Scientist: A glutamate sits among hydrophobic side chains at this site on holo-[acyl-carrier-protein] synthase, our target.

Its sequence is: MIIGLGFDLIDLTRITQLLERNNSGLEKLFFTDLEREQFEKIKNMKRRIEWVAGRIAAKEAFVKAIGTGFAKNVGFQEIEIISNPLGKPEVKYLKPIELIFPAYHNVEFFLTITHSQLSAGAVVVIQGIPTIKE

The starting nanobody is: EVQLVESGGGLVQTGGSLRLSCTASGSKGGFHDMGWYRQVPGTQYELVAGISISGTTYYEDSVKGRFTISRDNAKNTLYLQMNSLKPEDTGMYYCAGWDRGSHLYSWGQGTQVTVSS

Numbering is sequential along each chain, with no antibody scheme. How do they meet?

Colleague: That glutamate, target E60, pairs with binder R100 and hydrogen-bonds to binder W98, which lies against target I10, F30, I56 and F76. These structures and all the binding outcomes are predictions, with no measurements behind them.

Scientist: The first candidate carries R100M, S102D and H103N in CDR3. R100 has that salt bridge, S102's backbone bonds to target R14, and H103 contacts target D8, L9 and I10. What happens?

Colleague: Predicted affinity falls, so the starting design remains our template. M100 meets target F70 and N103 keeps D8 and I10, but the salt bridge and the bonds to R14 and L9 disappear. Those losses probably matter, though no mutation can be singled out.

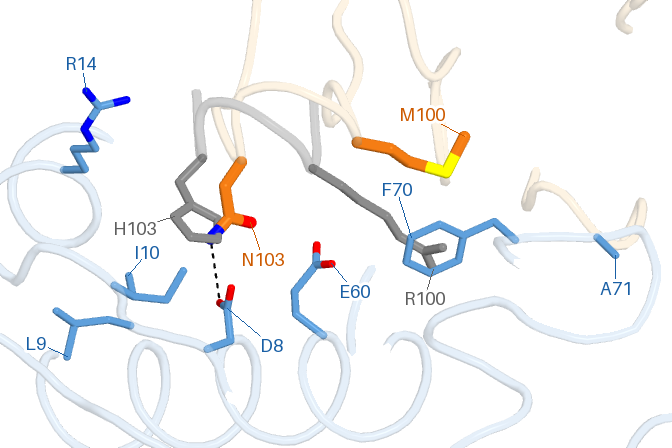
H103N and R100M near target D8, I10, E60 and F70, with old side chains gray, new ones orange and target residues blue. Only one of the repeated predictions is pictured each time, with dashes for its possible hydrogen bonds; the text counts only contacts that most of the models share.

Scientist: What about L104E, where the CDR3 leucine rests on target R14?

Colleague: Predicted affinity holds level, and the template stays. Glutamate keeps the contact and adds a salt bridge, whose benefit may be offset by stripping water from both charges.

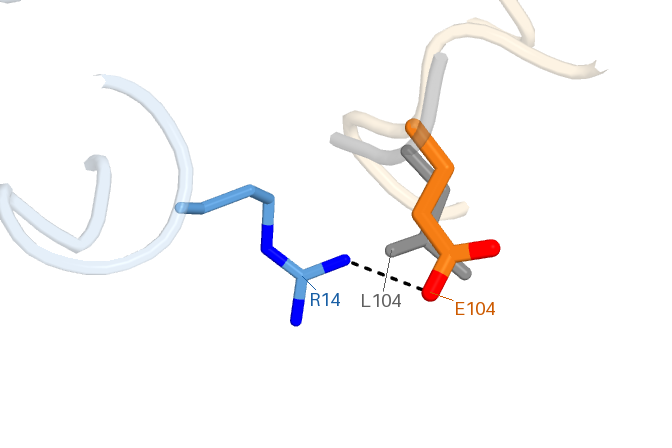
L104E beside target R14.

Scientist: Suppose L104E comes with D33V and T56R. D33 in CDR1 bonds to target F76's backbone, while T56 in CDR2 grazes target E78 and K95.

Colleague: Predicted affinity rises, and all three enter the template. V33 nestles against target L26, L29 and F30, R56 lies on target Q77 and pairs with E78, and E104 only brushes R14. Target E60 exchanges its bonds to binder W98 and R100 for one to H32. Hydrophobic burial and the new charge pair are plausible causes, but their shares are unknown.

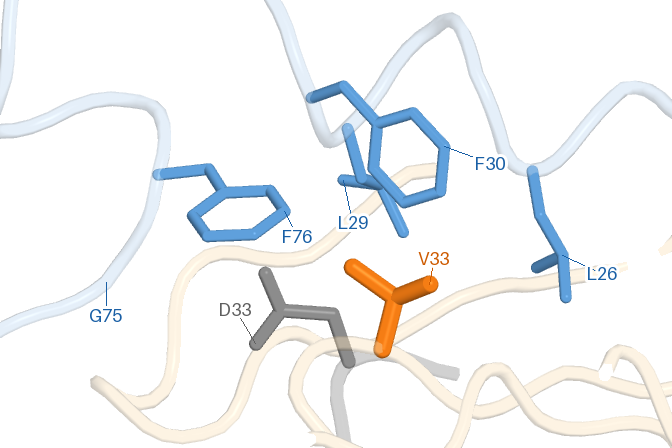
D33V with target L26, L29, F30 and F76.

Scientist: Next come I51M and S54N in CDR2, with Y105N in CDR3. I51 skims target L29, S54 hydrogen-bonds to target E78, and Y105 covers target L18 and L26.

Colleague: This candidate falls in predicted affinity. M51 still skims L29, and N54 keeps E78 while adding bonds to the target backbone at A71 and K72. N105 loses L26, so removing the aromatic ring may cost more than those bonds repay.

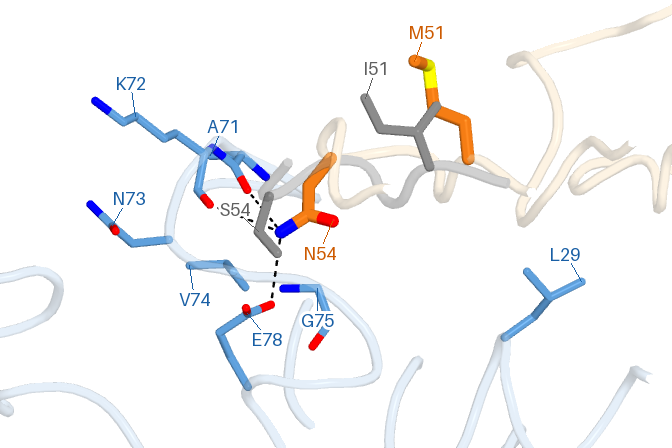
S54N and I51M with target L29, A71, K72 and E78.

Scientist: And S54K alone, replacing the serine that bonds to target E78?

Colleague: Predicted affinity falls sharply. Lysine contacts target N73 instead of pairing with E78, and binder R100 loses its bond to target V74's backbone. The position seems to suit a short hydrogen-bonding side chain more than a long positive one.

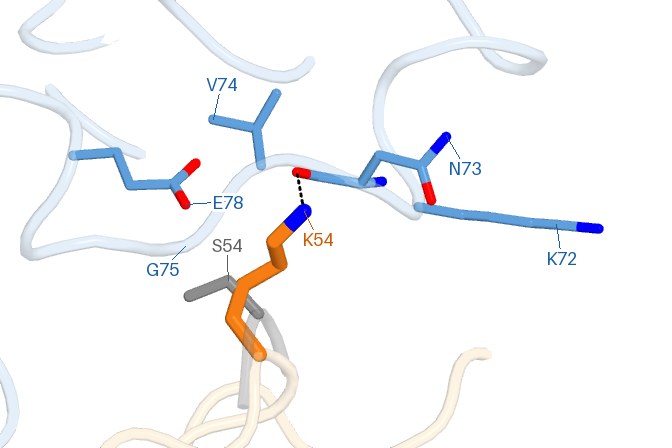
S54K near target N73, V74 and E78.

Scientist: How about G50W, I53L and R100Y? In CDR2, G50 lightly touches target L29, and I53 grazes target K72, V74 and G75. R100 has that V74 bond.

Colleague: There is a large fall in predicted affinity. The nanobody can't be placed reliably, so there are no new contacts to interpret. Crowding by the added rings is only a guess.

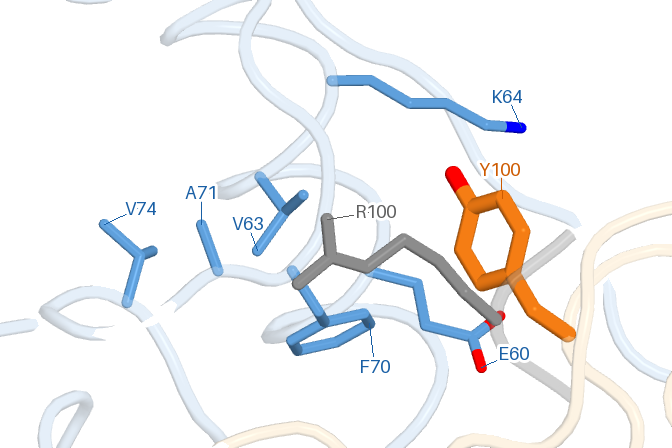
R100Y with target E60, K64, F70 and V74.

Scientist: Take G35R in CDR1 with G97Y and R100M in CDR3. Both glycines just reach target L26, and R100 bonds to target V74.

Colleague: Predicted affinity falls steeply, and the binder shifts. R35 makes only glancing contacts, Y97 has no stable partner, and M100 lies against target E60, K64 and F70. Binder H32 loses E60 and V33 loses L26, suggesting that the substitutions together disturb how the loops sit.

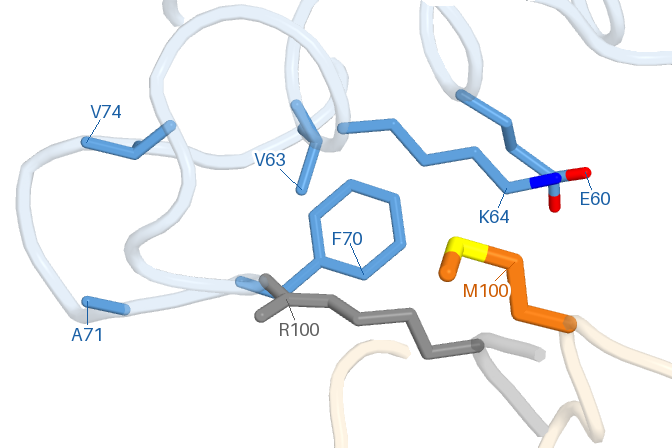
R100M among target E60, K64, F70 and V74.

Scientist: What of S52V, I53Q and H103L? S52 in CDR2 has no lasting contact, I53 skims the target loop around K72, and H103 bonds to target D8 and R14 while touching I10 and E60.

Colleague: Together they bring a large fall in predicted affinity. V52 brushes target L29 and Q53 bonds to target F70's backbone. L103 keeps the packing but neither bond, and binder S54 loses target E78. Those missing polar links may be responsible.

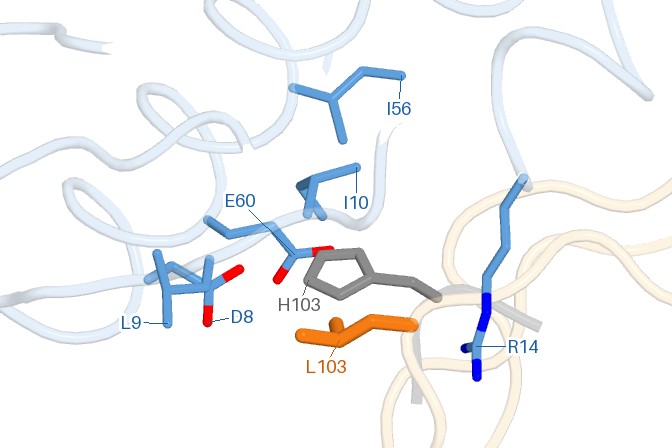
H103L with target D8, I10, R14 and E60.

Scientist: G97 hardly reaches target L26. What does G97M do?

Colleague: Predicted affinity is essentially unchanged, so the template keeps glycine. Methionine finds no steady partner, and contacts elsewhere are both gained and lost. A larger side chain here appears tolerable.

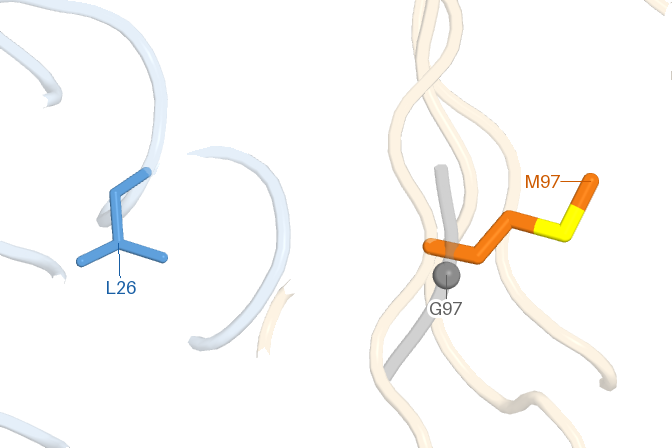
G97M near target L26.

Scientist: Then H32I in CDR1. The histidine hydrogen-bonds to target E60 and leans on it and F76.

Colleague: Predicted affinity rises, making this the template. Isoleucine sits against target F70 and F76, and the binder shifts, with framework Q44 bonding to target N22 and the Y45 and L47 backbones to target S24. A branched hydrocarbon likely suits the two rings, though the repositioning may contribute too.

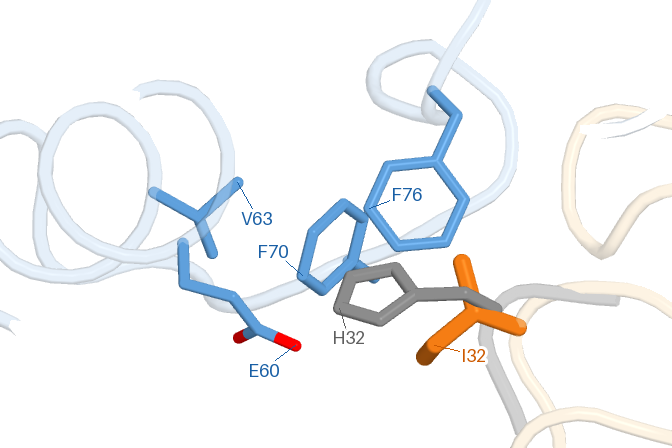
H32I with target E60, F70 and F76.

Scientist: The binder's own K28, in CDR1, has no stable target contact. What follows from K28T?

Colleague: A fall in predicted affinity. Threonine has no partner either, yet both backbone bonds to target S24 vanish. Local contacts don't explain this, so the effect may be indirect.

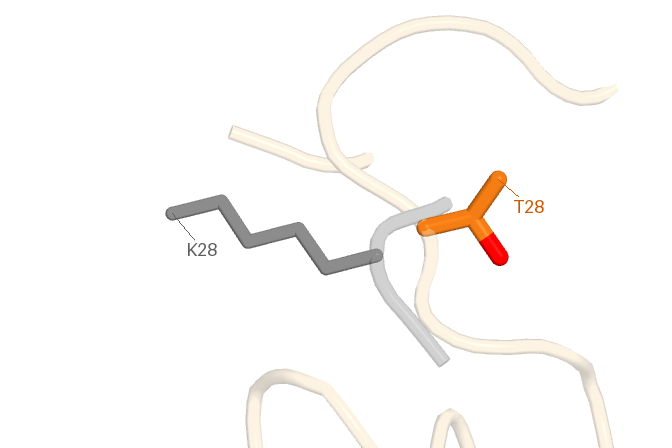
Binder K28T, with no target residue close enough to draw.

Scientist: D99 in CDR3 also lacks a steady partner. How does D99F fare?

Colleague: Predicted affinity rises, and F99 joins the template. It makes no lasting target contact itself, but binder R100 now bonds to target F70's backbone, H103 presses on target D8, and E104 pairs with target R14. Although a few other contacts go, CDR3 may settle into a more suitable shape.

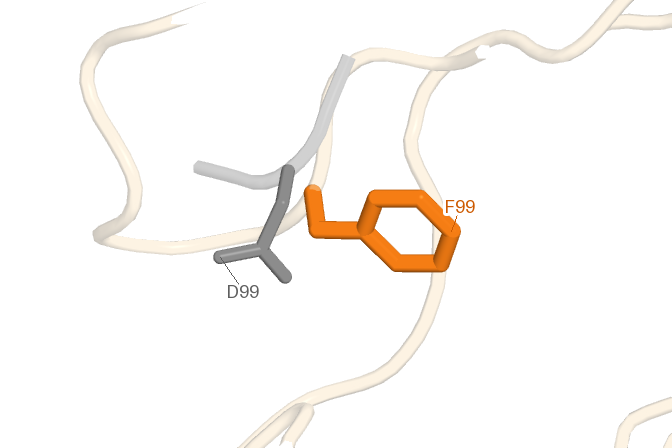
D99F, with no target residue near enough to show.

Scientist: Now G50W, S54Y and W98K. G50 grazes target L29, S54 bonds to target E78, and W98 again bonds to target E60 amid I10, F30, I56 and F76.

Colleague: Predicted affinity falls a long way, and no dependable arrangement emerges. Lysine would plausibly suit that hydrophobic patch poorly, but G50W appears in both candidates that can't be placed, so the cause stays open.

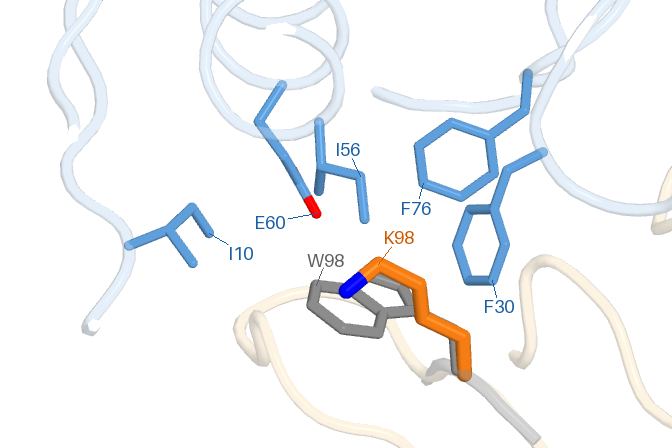
W98K laid onto the template's pose, with target I10, F30, I56, E60 and F76.

Scientist: Consider I32F, S54G and Y105N. I32 touches target F70 and F76, S54 holds target E78, and Y105 covers target L18, L26 and F30.

Colleague: The fall in predicted affinity is large, and the binder moves. F32 adds target F30 and E60 to its contacts, but G54 loses the E78 bond and N105 merely skims the surface. The extra packing apparently can't compensate, and the larger ring might itself displace the binder.

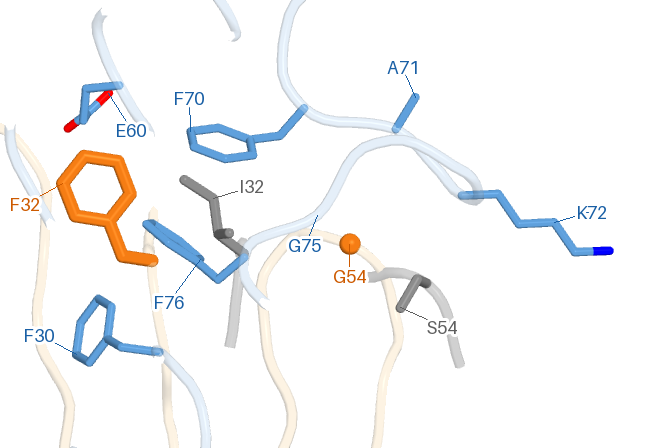
I32F and S54G with target F30, E60, F70, F76 and E78.

Scientist: What about I53V, where the isoleucine now rests against target A71?

Colleague: Predicted affinity stays about the same, as does the template. Valine touches target F70 and A71, so either branched side chain seems adequate along this loop.

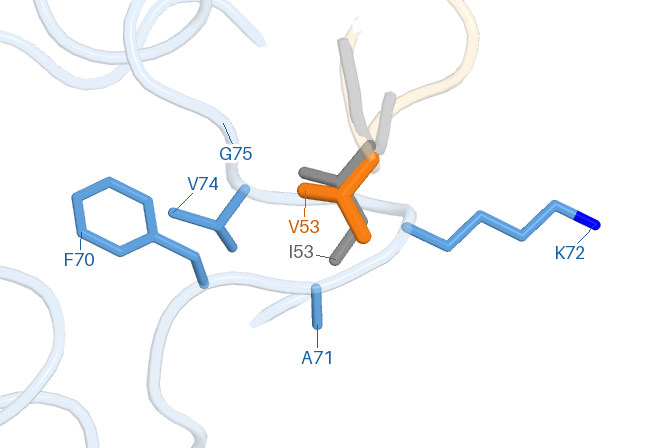
I53V beside target F70 and A71.

Scientist: And I32R, S54Y and R100Y? I32 lies against target F70 and F76, S54 bonds to target E78, and R100 to F70's backbone.

Colleague: Predicted affinity falls heavily, with a shift in position. R32 meets target V63, A71 and F76, Y100 touches V63 and A71, and Y54 hydrogen-bonds to target N73 instead of E78. A charge among hydrophobic residues and the lost E78 bond are both possible costs.

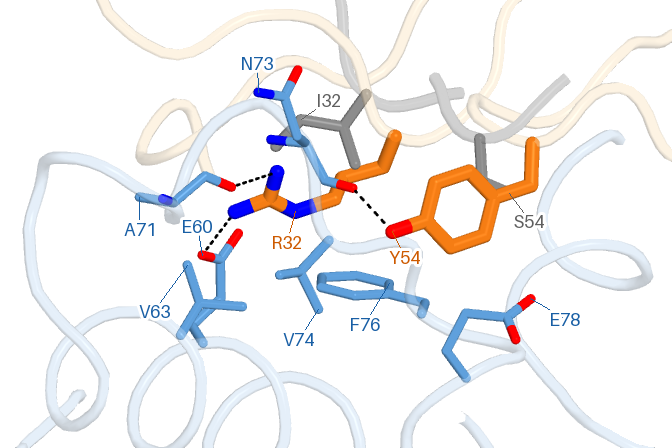
I32R and S54Y with target V63, A71, N73, F76 and E78.

Scientist: What does Y105R do, replacing the ring on target L18, L26 and F30?

Colleague: Predicted affinity falls. Arginine keeps L18 and L26 and adds hydrogen bonds to target Q17 and N23, but loses F30, while binder W98 loses its E60 bond. As the asparagine candidates also suggest, polar groups seem a poor substitute for this ring.

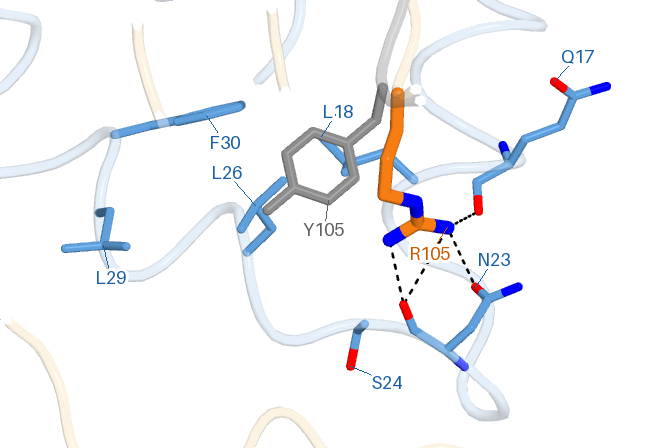
Y105R with target Q17, L18, N23, L26 and F30.

Scientist: Which design comes out best overall?

Colleague: The template carrying H32I, D33V, T56R, D99F and L104E. Its predicted affinity is far above the starting design's, and its interface is modelled with confidence.

Its sequence is: EVQLVESGGGLVQTGGSLRLSCTASGSKGGFIVMGWYRQVPGTQYELVAGISISGRTYYEDSVKGRFTISRDNAKNTLYLQMNSLKPEDTGMYYCAGWFRGSHEYSWGQGTQVTVSS

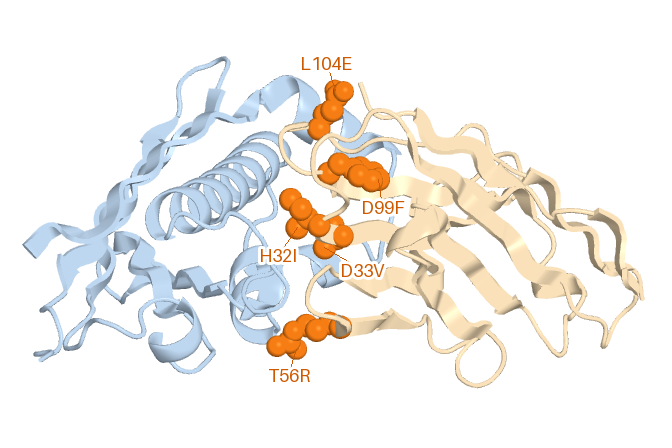
The final complex, with the target pale blue, the binder pale orange and side chains that differ from the start as orange spheres.

Scientist: So what does this target want from a binder?

Colleague: The predictions favor a hydrophobic center with well-placed polar contacts around it. Binder I32 and V33 offer branched side chains to target L29, F30, F70 and F76. Binder W98 and Y105 lay aromatic rings on the helices, with W98 also bonding to target E60.

Around them, the favored design has a small S54 and a positive R56 at target E78, H103 at target D8, R100 at target F70's backbone, and framework L47 bonded to target S24. Binder E104 pairs with target R14, though that mutation alone makes no clear predicted difference. Positions without direct contacts matter too, with lysine favored at binder 28 and phenylalanine at 99.

The predictions argue against lysine at binder 54 and arginine at 105. Less certainly, because those mutations come in groups, they discourage charges at 32 or 98 and bulky replacements for G35 or G50. Extra hydrogen bonds are no reason to give up aromatic packing here.